# Fitting an antibody to a Staphylococcus PBS lyase HEAT-like repeat protein

This site on a Staphylococcus PBS lyase HEAT-like repeat protein posed a problem of mixed chemistry. Its strands and loops placed oily side chains among acids and bases, so a binder had to cover hydrophobic surface without stranding a charge. All structures and binding effects described here came from computation, and none was measured.

The target sequence: MEIKEVTQTPNPNTMKIVLQLSGDDFKPNTYSKVKDDQPDYINEILKIDGIASIFQAMNFISVDKKSDVVWDDLLPKVTDTLNEI

The starting antibody Fv, with heavy and light chains each numbered sequentially: VH: EVKLLESGGGLVQPGGSLKLSCAASGFTFSKYLMNWVRQAPGKGLEWIGEIDSDGSVINYTPSLKDKFIISRDNAKNTLYLQMIKVRSEDTALYYCVRSGKGLFELDSWGQGTLVTVSA VL: QAVVTQESALTTSPGETVTLTCRSSTGAITEYDPVNWVQEKPDHLFTGLIGGISNRFPGVPARFSGSLIGDKAALTITGAQTEDEAIYFCALFYDRFSVFGGGTKLTVL

Structure prediction before any mutation:
């Protein structure tokens, strides 16, 4: 899965990741738990220890971490997961 | 033609509550994200929040999260803003705004309804 | 909290080209950062102009265009007219919420 941009947001617990998504504009979604009826990339990110939730809209996702973890090690795990899909 | 008509504004005492309405016409309301925006006297614009087409996702400006509840009734083509425990700084014109189908498009604006919070 | 910064006021003349800018406190605005431009006329009449950086809404005159200039978003009015005298707001969409700039008062003399 191609990552177009990774940027900080005004919330230090949230990173914005712009993706190469195909198809029409997407309805916004919030994901907090692994479920069978969700996109595989969403579930694979949610399995990473330290991830709290994902908001998805348009061509991007906002990845929320738990407040007691830091992005230094966590962000590469998220981007590596996306790159493997 | 897209039309958005806000109502329910008026005078309210501090600590009170008020529910604003926006009647939508000229488009398939149930297919569009909707927004509330306000402008206090002599001030710029403040985005309050958005609600998705079926009401399942609602986002707010973080500092306003506990002050407002956005909802919609697609059967009535109506957007709502519930104001909770209002304060004098909530005095403003309140605007109903439609999101277009492209990337971040605040494309249609209502004329606003005035809320005055007076002790 | 994110701050969106615009010029407080600009003056132009009919027929001239004027450019208004919009800057984010969080960093550069790129082609992946959606930007909205809105016009306010008296009394509190708001008209959407542009979304998504450069997408002009139906009915908006072609003299209005959106672009990126360096690390800022820009609204350009090519051949300004007297009716373009107004306040112009930009808005940035962050992770899940929007922030308006302070607005630019454009005077056309």
């Amino acid at each position: 899965m191609e990552i177009k941009e990774v940027t900080q947001t005004p919330n230090p617990n949230t990173m914005k990741i712009v993706l190469q998504l195909s198809g029409d504009d997407f309805k916004p979604n919030t994901y907090s738990k692994v479920k069978d009826d969700q996109p595989d990339y969403i579930n694979e990110i949610l399995k990473i220890d330290g991830i709290a939730s994902i908001f998805q809209a348009m061509n991007f996702i906002s990845v929320d971490k738990k407040s007691d973890v830091v992005w230094d090690d966590l962000l590469p795990k998220v981007t590596d997961t996306l790159n493997e899909i | 033609e897209v039309k958005l008509l806000e109502s329910g504004g008026g005078l309210v005492q501090p600590g009170g509550s008020l529910k604003l309405s926006c009647a939508a016409s000229g488009f398939t309301f149930s297919k569009y994200l909707m927004n509330w925006v306000r402008q206090a006297p002599g001030k710029g614009l403040e985005w309050i929040g958005e609600i998705d087409s079926d009401g399942s996702v609602i986002n707010y400006t973080p500092s306003l999260k506990d002050k407002f509840i956005i909802s919609r009734d697609n059967a009535k083509n109506t957007l709502y803003l519930q104001m909770i425990k209002v304060r004098s700084e909530d005095t403003a014109l309140y605007y109903c705004v439609r999101s277009g189908k492209g990337l971040f498009e605040l494309d249609s604006w209502g004329q606003g309804t005035l809320v005055t919070v007076s002790a | 909290q994110a701050v969106v910064t615009q010029e407080s006021a600009l003056t132009t003349s009919p027929g001239e080209t004027v450019t208004l800018t919009c800057r984010s406190s969080t960093g550069a605005i790129t082609e992946y950062d959606p930007v909205n431009w809105v016009q306010e006329k008296p009394d509190h009449l708001f008209t959407g102009l542009i979304g998504g950086i450069s997408n002009r809404f139906p009915g908006v005159p072609a003299r209005f265009s959106g672009s990126l200039i360096g690390d800022k978003a820009a609204l350009t009015i090519t051949g300004a007219q007297t009716e373009d005298e107004a306040i112009y707001f930009c808005a940035l969409f962050y992770d899940r919420f929007s922030v308006f700039g302070g607005g630019t008062k454009l005077t056309v003399l």

Round 1. Leucine went in place of light Thr26 and arginine in place of light Phe97, and binding dropped sharply, per the model. Both original residues had rested against the target's Pro10, and the variant could not be placed on the target with confidence. A charged arginine may have suited the proline ring poorly, though the two swaps could not be judged apart.

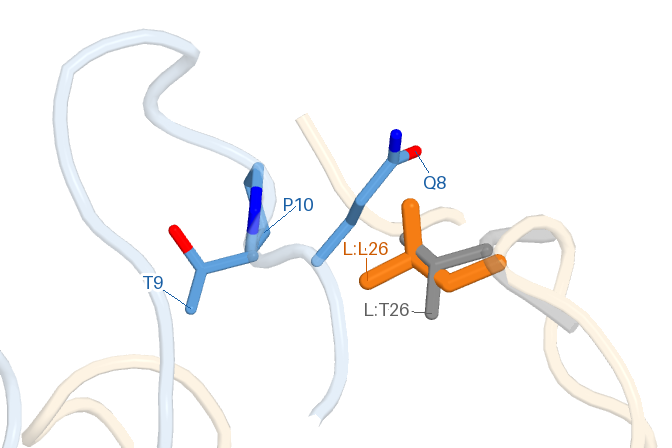
Leucine in place of light Thr26, overlaid on the earlier pose near target Gln8, Thr9 and Pro10, with the old side chain gray, the new one orange and target residues blue. In every panel, a dashed line is a polar contact in that particular model; the description keeps to bonds found in a majority of the models.

Round 2. Relative to the working design, still the starting antibody, leucines in place of heavy Asp54 and heavy Phe104 plus valine in place of light Tyr32 made a much poorer predicted binder. No reliable pose emerged. Asp54 had formed a salt bridge with target Lys27, Phe104 had grazed target Met58, and Tyr32 had lain across target Lys4, Glu5 and Val18. Valine was probably too short to cover that stretch.

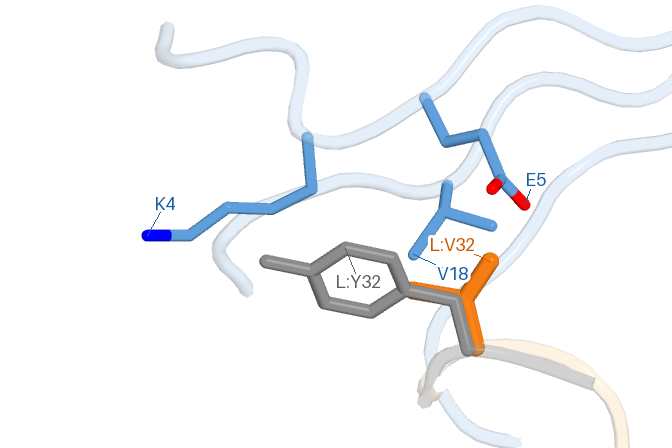
Valine in place of light Tyr32, overlaid on the earlier pose beside target Lys4, Glu5 and Val18.

Round 3. The variant with arginines in place of heavy Lys101 and light Tyr32 probably bound far less strongly, and its position on the target was uncertain. Lys101 had only brushed target Asp25, and arginine preserved its charge. The light swap looked more disruptive, since it replaced a broad ring with a flexible cation near target Lys4.

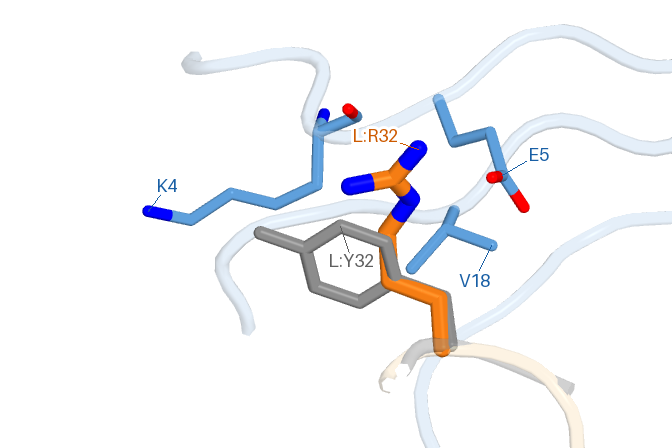
Arginine in place of light Tyr32, overlaid on the earlier pose beside target Lys4, Glu5 and Val18.

Round 4. Histidine in place of light Arg96 greatly weakened predicted binding and left no dependable pose. This CDR-L3 arginine had done two jobs, leaning on target Phe55 and forming a salt bridge with target Asp64. Histidine, shorter and mostly uncharged at neutral pH, presumably could not supply the same reach or charge.

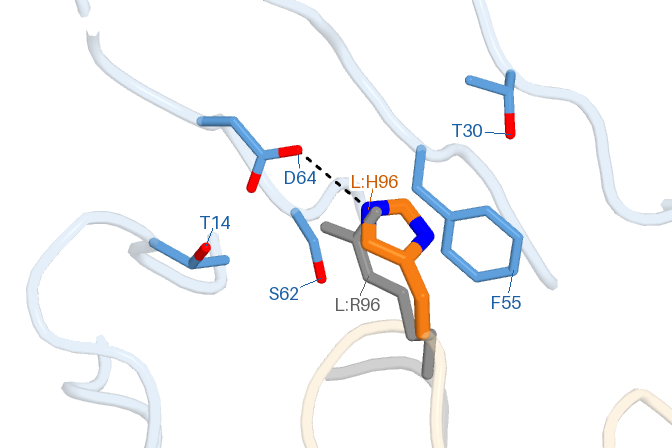
Histidine in place of light Arg96, with target Thr14, Thr30, Phe55, Ser62 and Asp64.

Round 5. The computed effect of asparagine in place of heavy Ser53 and valine in place of light Tyr94 was an improvement, and this became the working design. Asn53 just reached target Lys27, where serine had made no steady contact, and Val94 kept tyrosine's contact with target Pro10. Light Tyr32 gained a backbone hydrogen bond to target Lys16. Light Asp95 traded its backbone hydrogen bond to target Ser62 for a side-chain one and left target Thr14, while light Ala2 left Pro10. The smaller valine may have let the light loops resettle, but neither swap was tested alone.

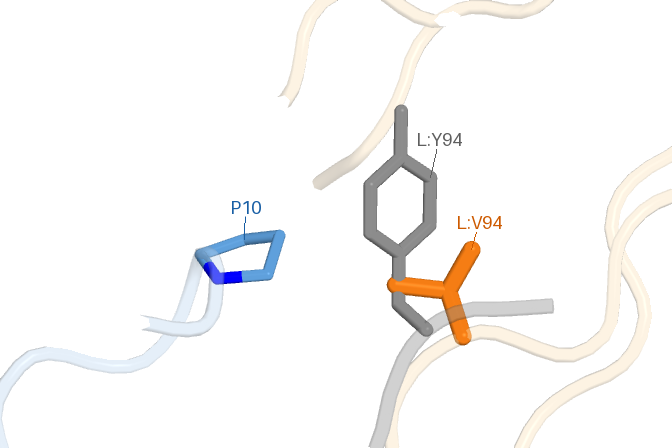
Valine in place of light Tyr94, next to target Pro10.

Round 6. With arginine in place of heavy Lys101 and phenylalanine in place of heavy Leu106, the binder ended up binding better in the model, and both swaps were kept. Lys101 had by then been skimming target Phe26; arginine also brushed target Asp24 and Asp25, plausible neighbors for a positive charge. Position 106 made no steady target contact with either residue, so the contacts explained little. Arginine's acceptance here pointed to the Tyr32 swap as the likelier trouble in round 3.

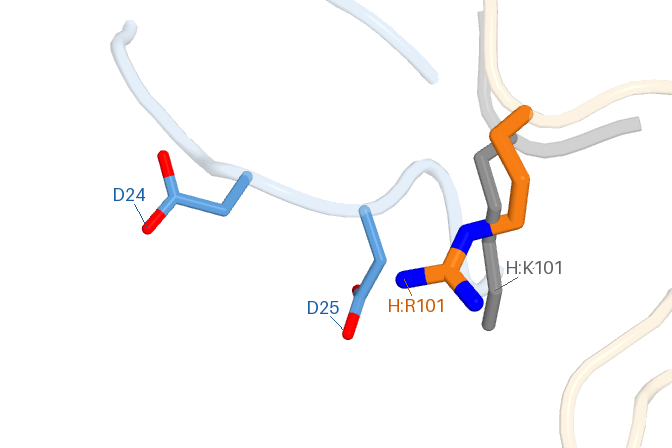
Arginine in place of heavy Lys101, near target Asp24 and Asp25.

Round 7. Tyrosine was tried in place of heavy Val57, leucine in place of heavy Gly100 and threonine in place of light Ile53; predicted binding rose, and all three were carried forward. Valine had touched target Pro28, while tyrosine reached both Pro28 and Phe55, surfaces well suited to an aromatic ring. The other two positions had no steady target contact before or after. Heavy Asn53 gained a hydrogen bond to target Lys27, and heavy Leu103 met Pro28 as heavy Asp52 left it.

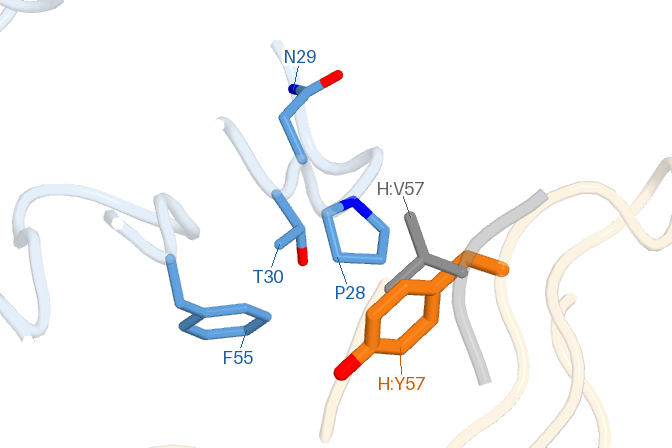
Tyrosine in place of heavy Val57, with target Pro28, Asn29, Thr30 and Phe55.

Round 8. Against the working design, asparagine in place of heavy Asp52 and phenylalanine in place of heavy Tyr57 gave a poorer predicted binder. Neutral Asn52 gave up the salt bridge to target Lys27, and heavy Asn53 lost its hydrogen bond to that lysine. Phe57 still met target Pro28 and Phe55. Either the missing charge or the missing hydroxyl could have been responsible.

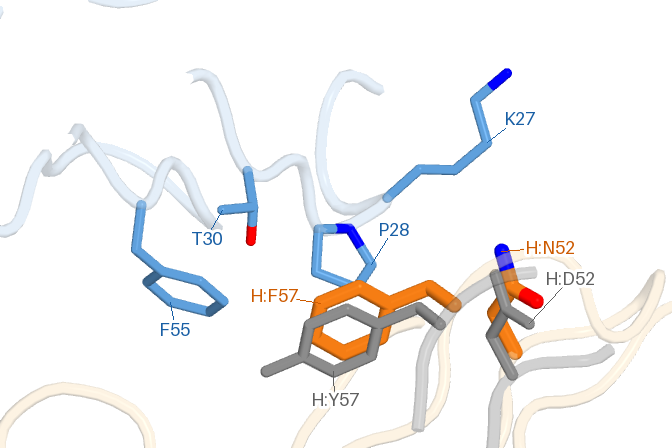
Phenylalanine in place of heavy Tyr57 and asparagine in place of heavy Asp52, with target Lys27, Pro28, Thr30 and Phe55.

Round 9. The variant with valine in place of light Tyr32 and isoleucine in place of light Phe93 was expected to bind far less strongly, and it found no convincing pose. Tyr32 had covered target Lys4, Glu5 and Val18, and Phe93 had nestled among target Phe55, Met58 and Phe60. Both replacements were hydrophobic, suggesting that oiliness could not stand in for the size and flat shape of at least one ring.

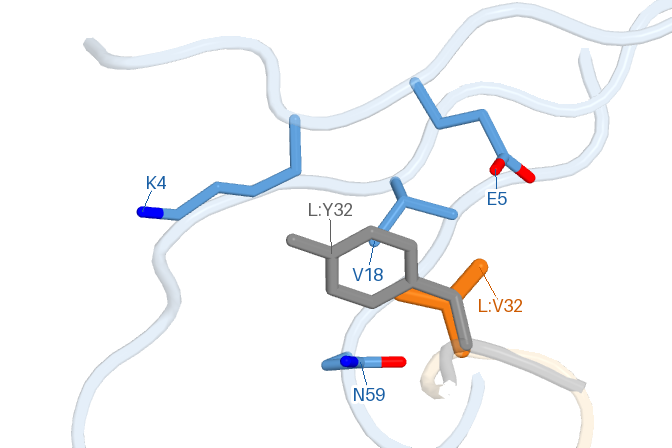
Valine in place of light Tyr32, overlaid on the earlier pose with target Lys4, Glu5, Val18 and Asn59.

Round 10. Valine in place of heavy Tyr57 weakened modelled binding by a wide margin. It touched target Pro28 and Asn29 but fell short of Phe55. Heavy Asp52 returned to Pro28, and heavy Asn53 lost its hydrogen bond to target Lys27. This lone reversal showed that the working design depended on the tyrosine, probably in part for its reach to Phe55.

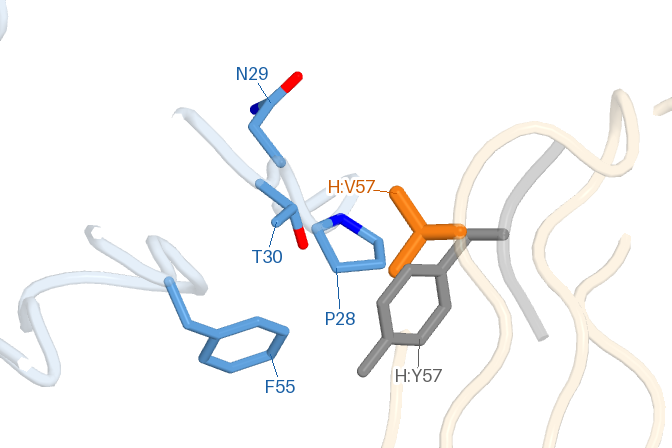
Valine in place of heavy Tyr57, with target Pro28, Asn29, Thr30 and Phe55.

Round 11. The effect of proline in place of heavy Arg101 and phenylalanine in place of light Tyr32 was a reduction in predicted binding. Phe32 retained all of tyrosine's contacts, including the backbone hydrogen bond to target Lys16. Pro101 lost arginine's slight touch on target Phe26, and heavy Leu103 came off target Pro28. Proline's rigid backbone may have bent CDR-H3, although a cost from the lost hydroxyl could not be excluded.

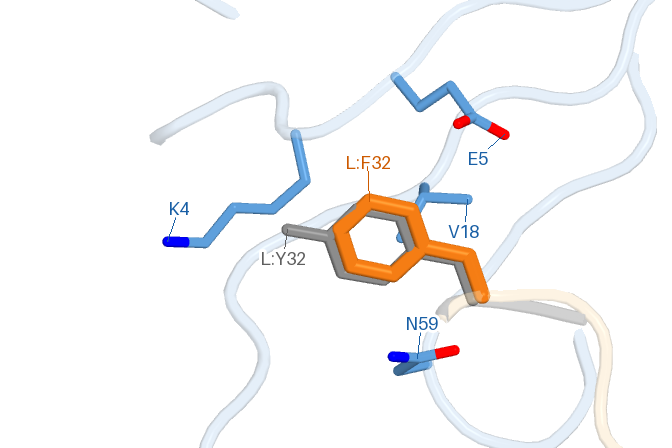
Phenylalanine in place of light Tyr32, with target Lys4, Glu5, Val18 and Asn59.

Round 12. With tryptophan in place of heavy Leu103, isoleucine in place of heavy Phe104 and histidine in place of light Arg96, the binder ended up far worse in the model, with no trustworthy pose. Leu103 had sat against target Pro28 and Met58, with Phe104 grazing Met58. Histidine alone had been damaging in round 4, where it displaced the partner of target Asp64, so little could be learned about the heavy swaps.

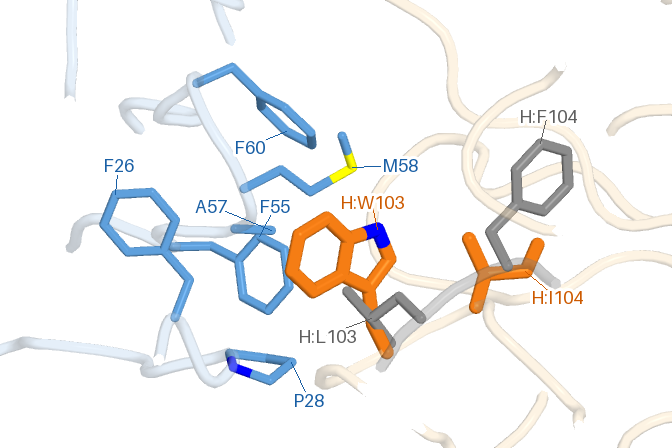
Tryptophan in place of heavy Leu103 and isoleucine in place of heavy Phe104, with target Phe26, Pro28, Phe55, Ala57, Met58 and Phe60.

Round 13. Glutamine went in place of heavy Asp54; binding rose, per the model, and the swap joined the working design. The aspartate's salt bridge to target Lys27 vanished, and glutamine made no steady contact. Heavy Asp52 and Asn53 also let go of that lysine, while heavy Tyr57 gained target Thr30. Salt bridges at a protein surface often barely repay the cost of shedding water, and releasing these may have let CDR-H2 sit more comfortably.

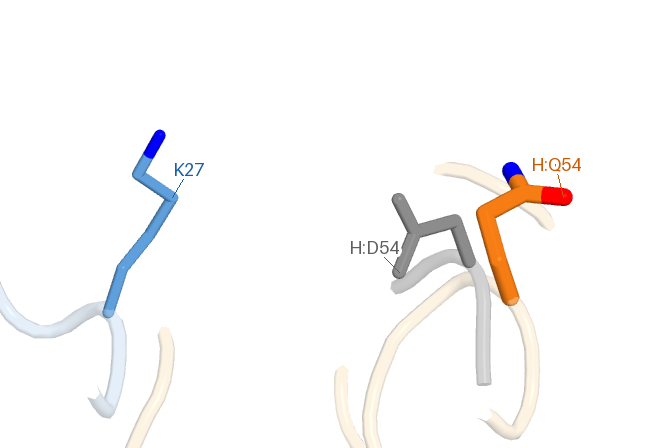
Glutamine in place of heavy Asp54, near target Lys27.

Round 14. Relative to the working design, phenylalanines in place of heavy Tyr57 and heavy Leu103, with tyrosine in place of light Val94, made a much poorer predicted binder. Phe57 kept target Pro28 and Phe55 but lost Thr30. Leu103 had touched Pro28 and shared a backbone hydrogen bond with target Phe26; Phe103 lost both and lay against target Ala57 and Met58. Tyr94 still met target Pro10. Light Thr30 and Phe97 gained packing on target Glu5 and Pro10, respectively, but light Pro34 left Met58 and light Phe93 left Phe55, suggesting a shifted fit.

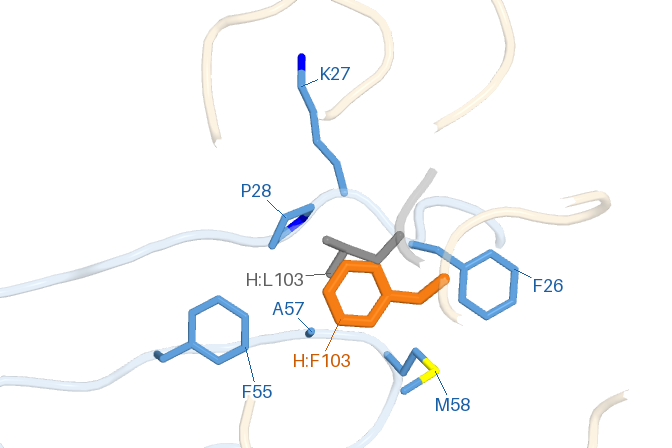
Phenylalanine in place of heavy Leu103, with target Phe26, Lys27, Pro28, Phe55, Ala57 and Met58.

Round 15. The variant with tyrosines in place of heavy Arg101 and light Phe93 probably bound much less strongly, and the model could not settle on a pose. Arg101 had been resting on target Phe26, and Phe93 among target Phe55, Met58 and Phe60. Burying a hydroxyl in that oily cluster could have been costly, as could losing the arginine.

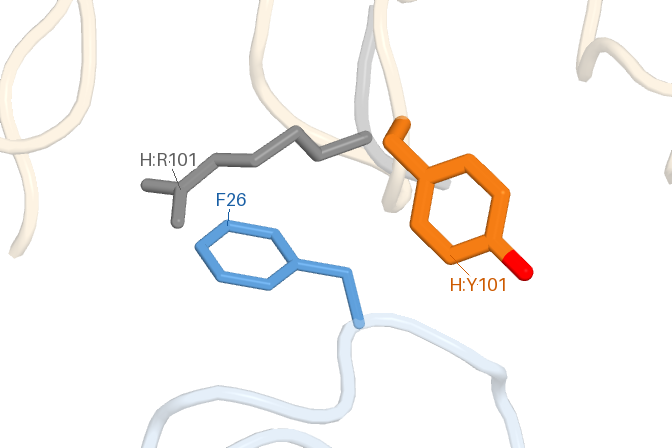
Tyrosine in place of heavy Arg101, overlaid on the earlier pose beside target Phe26.

Round 16. Phenylalanines in place of heavy Tyr57 and heavy Leu103 severely weakened predicted binding, this time with light Val94 intact. Phe57 retained target Pro28, Thr30 and Phe55. Phe103 touched Pro28 but again lacked the backbone hydrogen bond to target Phe26. That recurring loss suggested that the bulkier ring held the two backbones apart, though the swap at 57 remained a possible contributor.

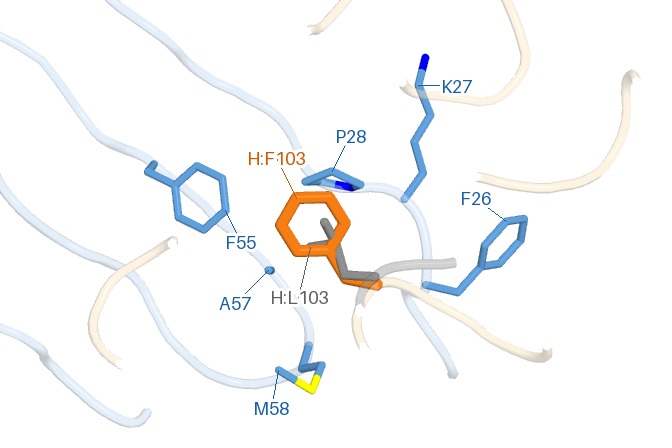
Phenylalanine in place of heavy Leu103, with target Phe26, Lys27, Pro28, Phe55, Ala57 and Met58.

Round 17. The computed effect of asparagine in place of light Tyr32 and glycine in place of light Arg96 was a large reduction in binding, with no credible pose. Small, polar asparagine seemed a poor cover for target Lys4, Glu5 and Val18. Glycine had no side chain to offer target Phe55 or Asp64.

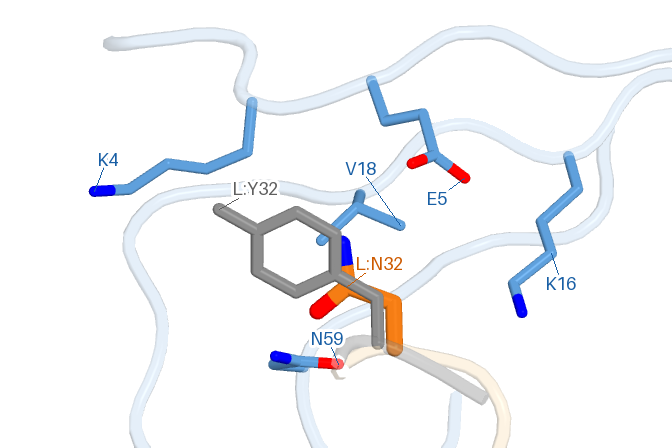
Asparagine in place of light Tyr32, overlaid on the earlier pose with target Lys4, Glu5, Lys16, Val18 and Asn59.

Round 18. As for tryptophan in place of heavy Tyr57, the binder ended up with far worse predicted binding. Tryptophan kept target Pro28 but lost Thr30 and Phe55, and light Tyr32 slipped off target Lys4. Taken with valine's result, this suggested a space that fitted a single ring better than something smaller or larger.

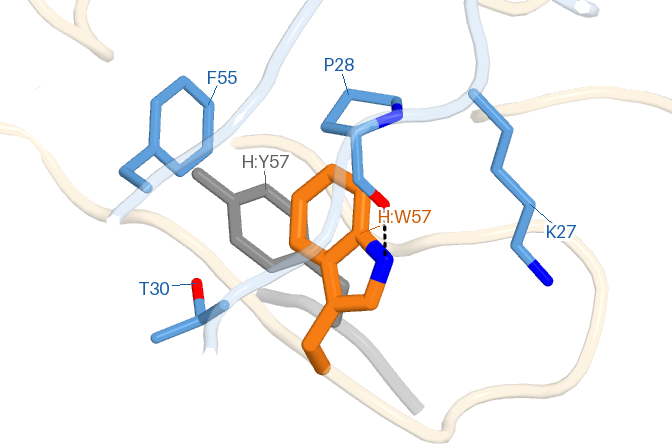
Tryptophan in place of heavy Tyr57, with target Lys27, Pro28, Thr30 and Phe55.

The best design overall came from round 13, with a confidently modelled interface and far better predicted binding than the start. It carried heavy Asn53, Gln54, Tyr57, Leu100, Arg101 and Phe106, along with light Thr53 and Val94.

Its sequence: VH: EVKLLESGGGLVQPGGSLKLSCAASGFTFSKYLMNWVRQAPGKGLEWIGEIDNQGSYINYTPSLKDKFIISRDNAKNTLYLQMIKVRSEDTALYYCVRSLRGLFEFDSWGQGTLVTVSA VL: QAVVTQESALTTSPGETVTLTCRSSTGAITEYDPVNWVQEKPDHLFTGLIGGTSNRFPGVPARFSGSLIGDKAALTITGAQTEDEAIYFCALFVDRFSVFGGGTKLTVL

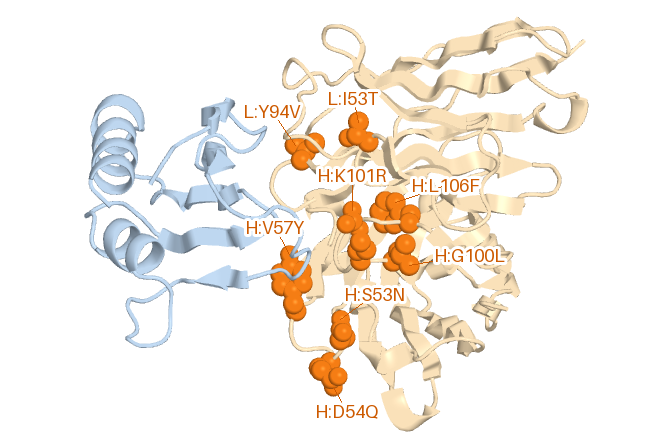
The whole final complex, with the target pale blue, the binder pale orange and side chains that differ from the start as orange spheres.

On the heavy chain, the predictions favored tyrosine at 57, spanning target Pro28, Thr30 and Phe55, over valine or tryptophan. They favored leucine at 103, against Pro28 and hydrogen bonded through its backbone to target Phe26, with Arg101 and Glu105 also resting on Phe26. Neutral glutamine beat aspartate at 54, and salt bridges to target Lys27 appeared dispensable.

On the light chain, they favored the long, positive Arg96 for target Phe55 and Asp64, tyrosine at 32 over target Lys4, Glu5 and Val18, and phenylalanine at 93 among target Phe55, Met58 and Phe60. Compact Val94 and Thr26 sufficed at target Pro10. Light Thr30, Asp33 and Asp95 supplied polar links to target Glu5, Lys16 and Ser62, respectively, but were never varied.

The predictions argued against shortening light Arg96, removing the ring at light 32, altering light Phe93, or putting proline at heavy 101 or a bulky aromatic at heavy 103. Only the first of these was tested by a lone swap, so the others remain inferences from combined changes.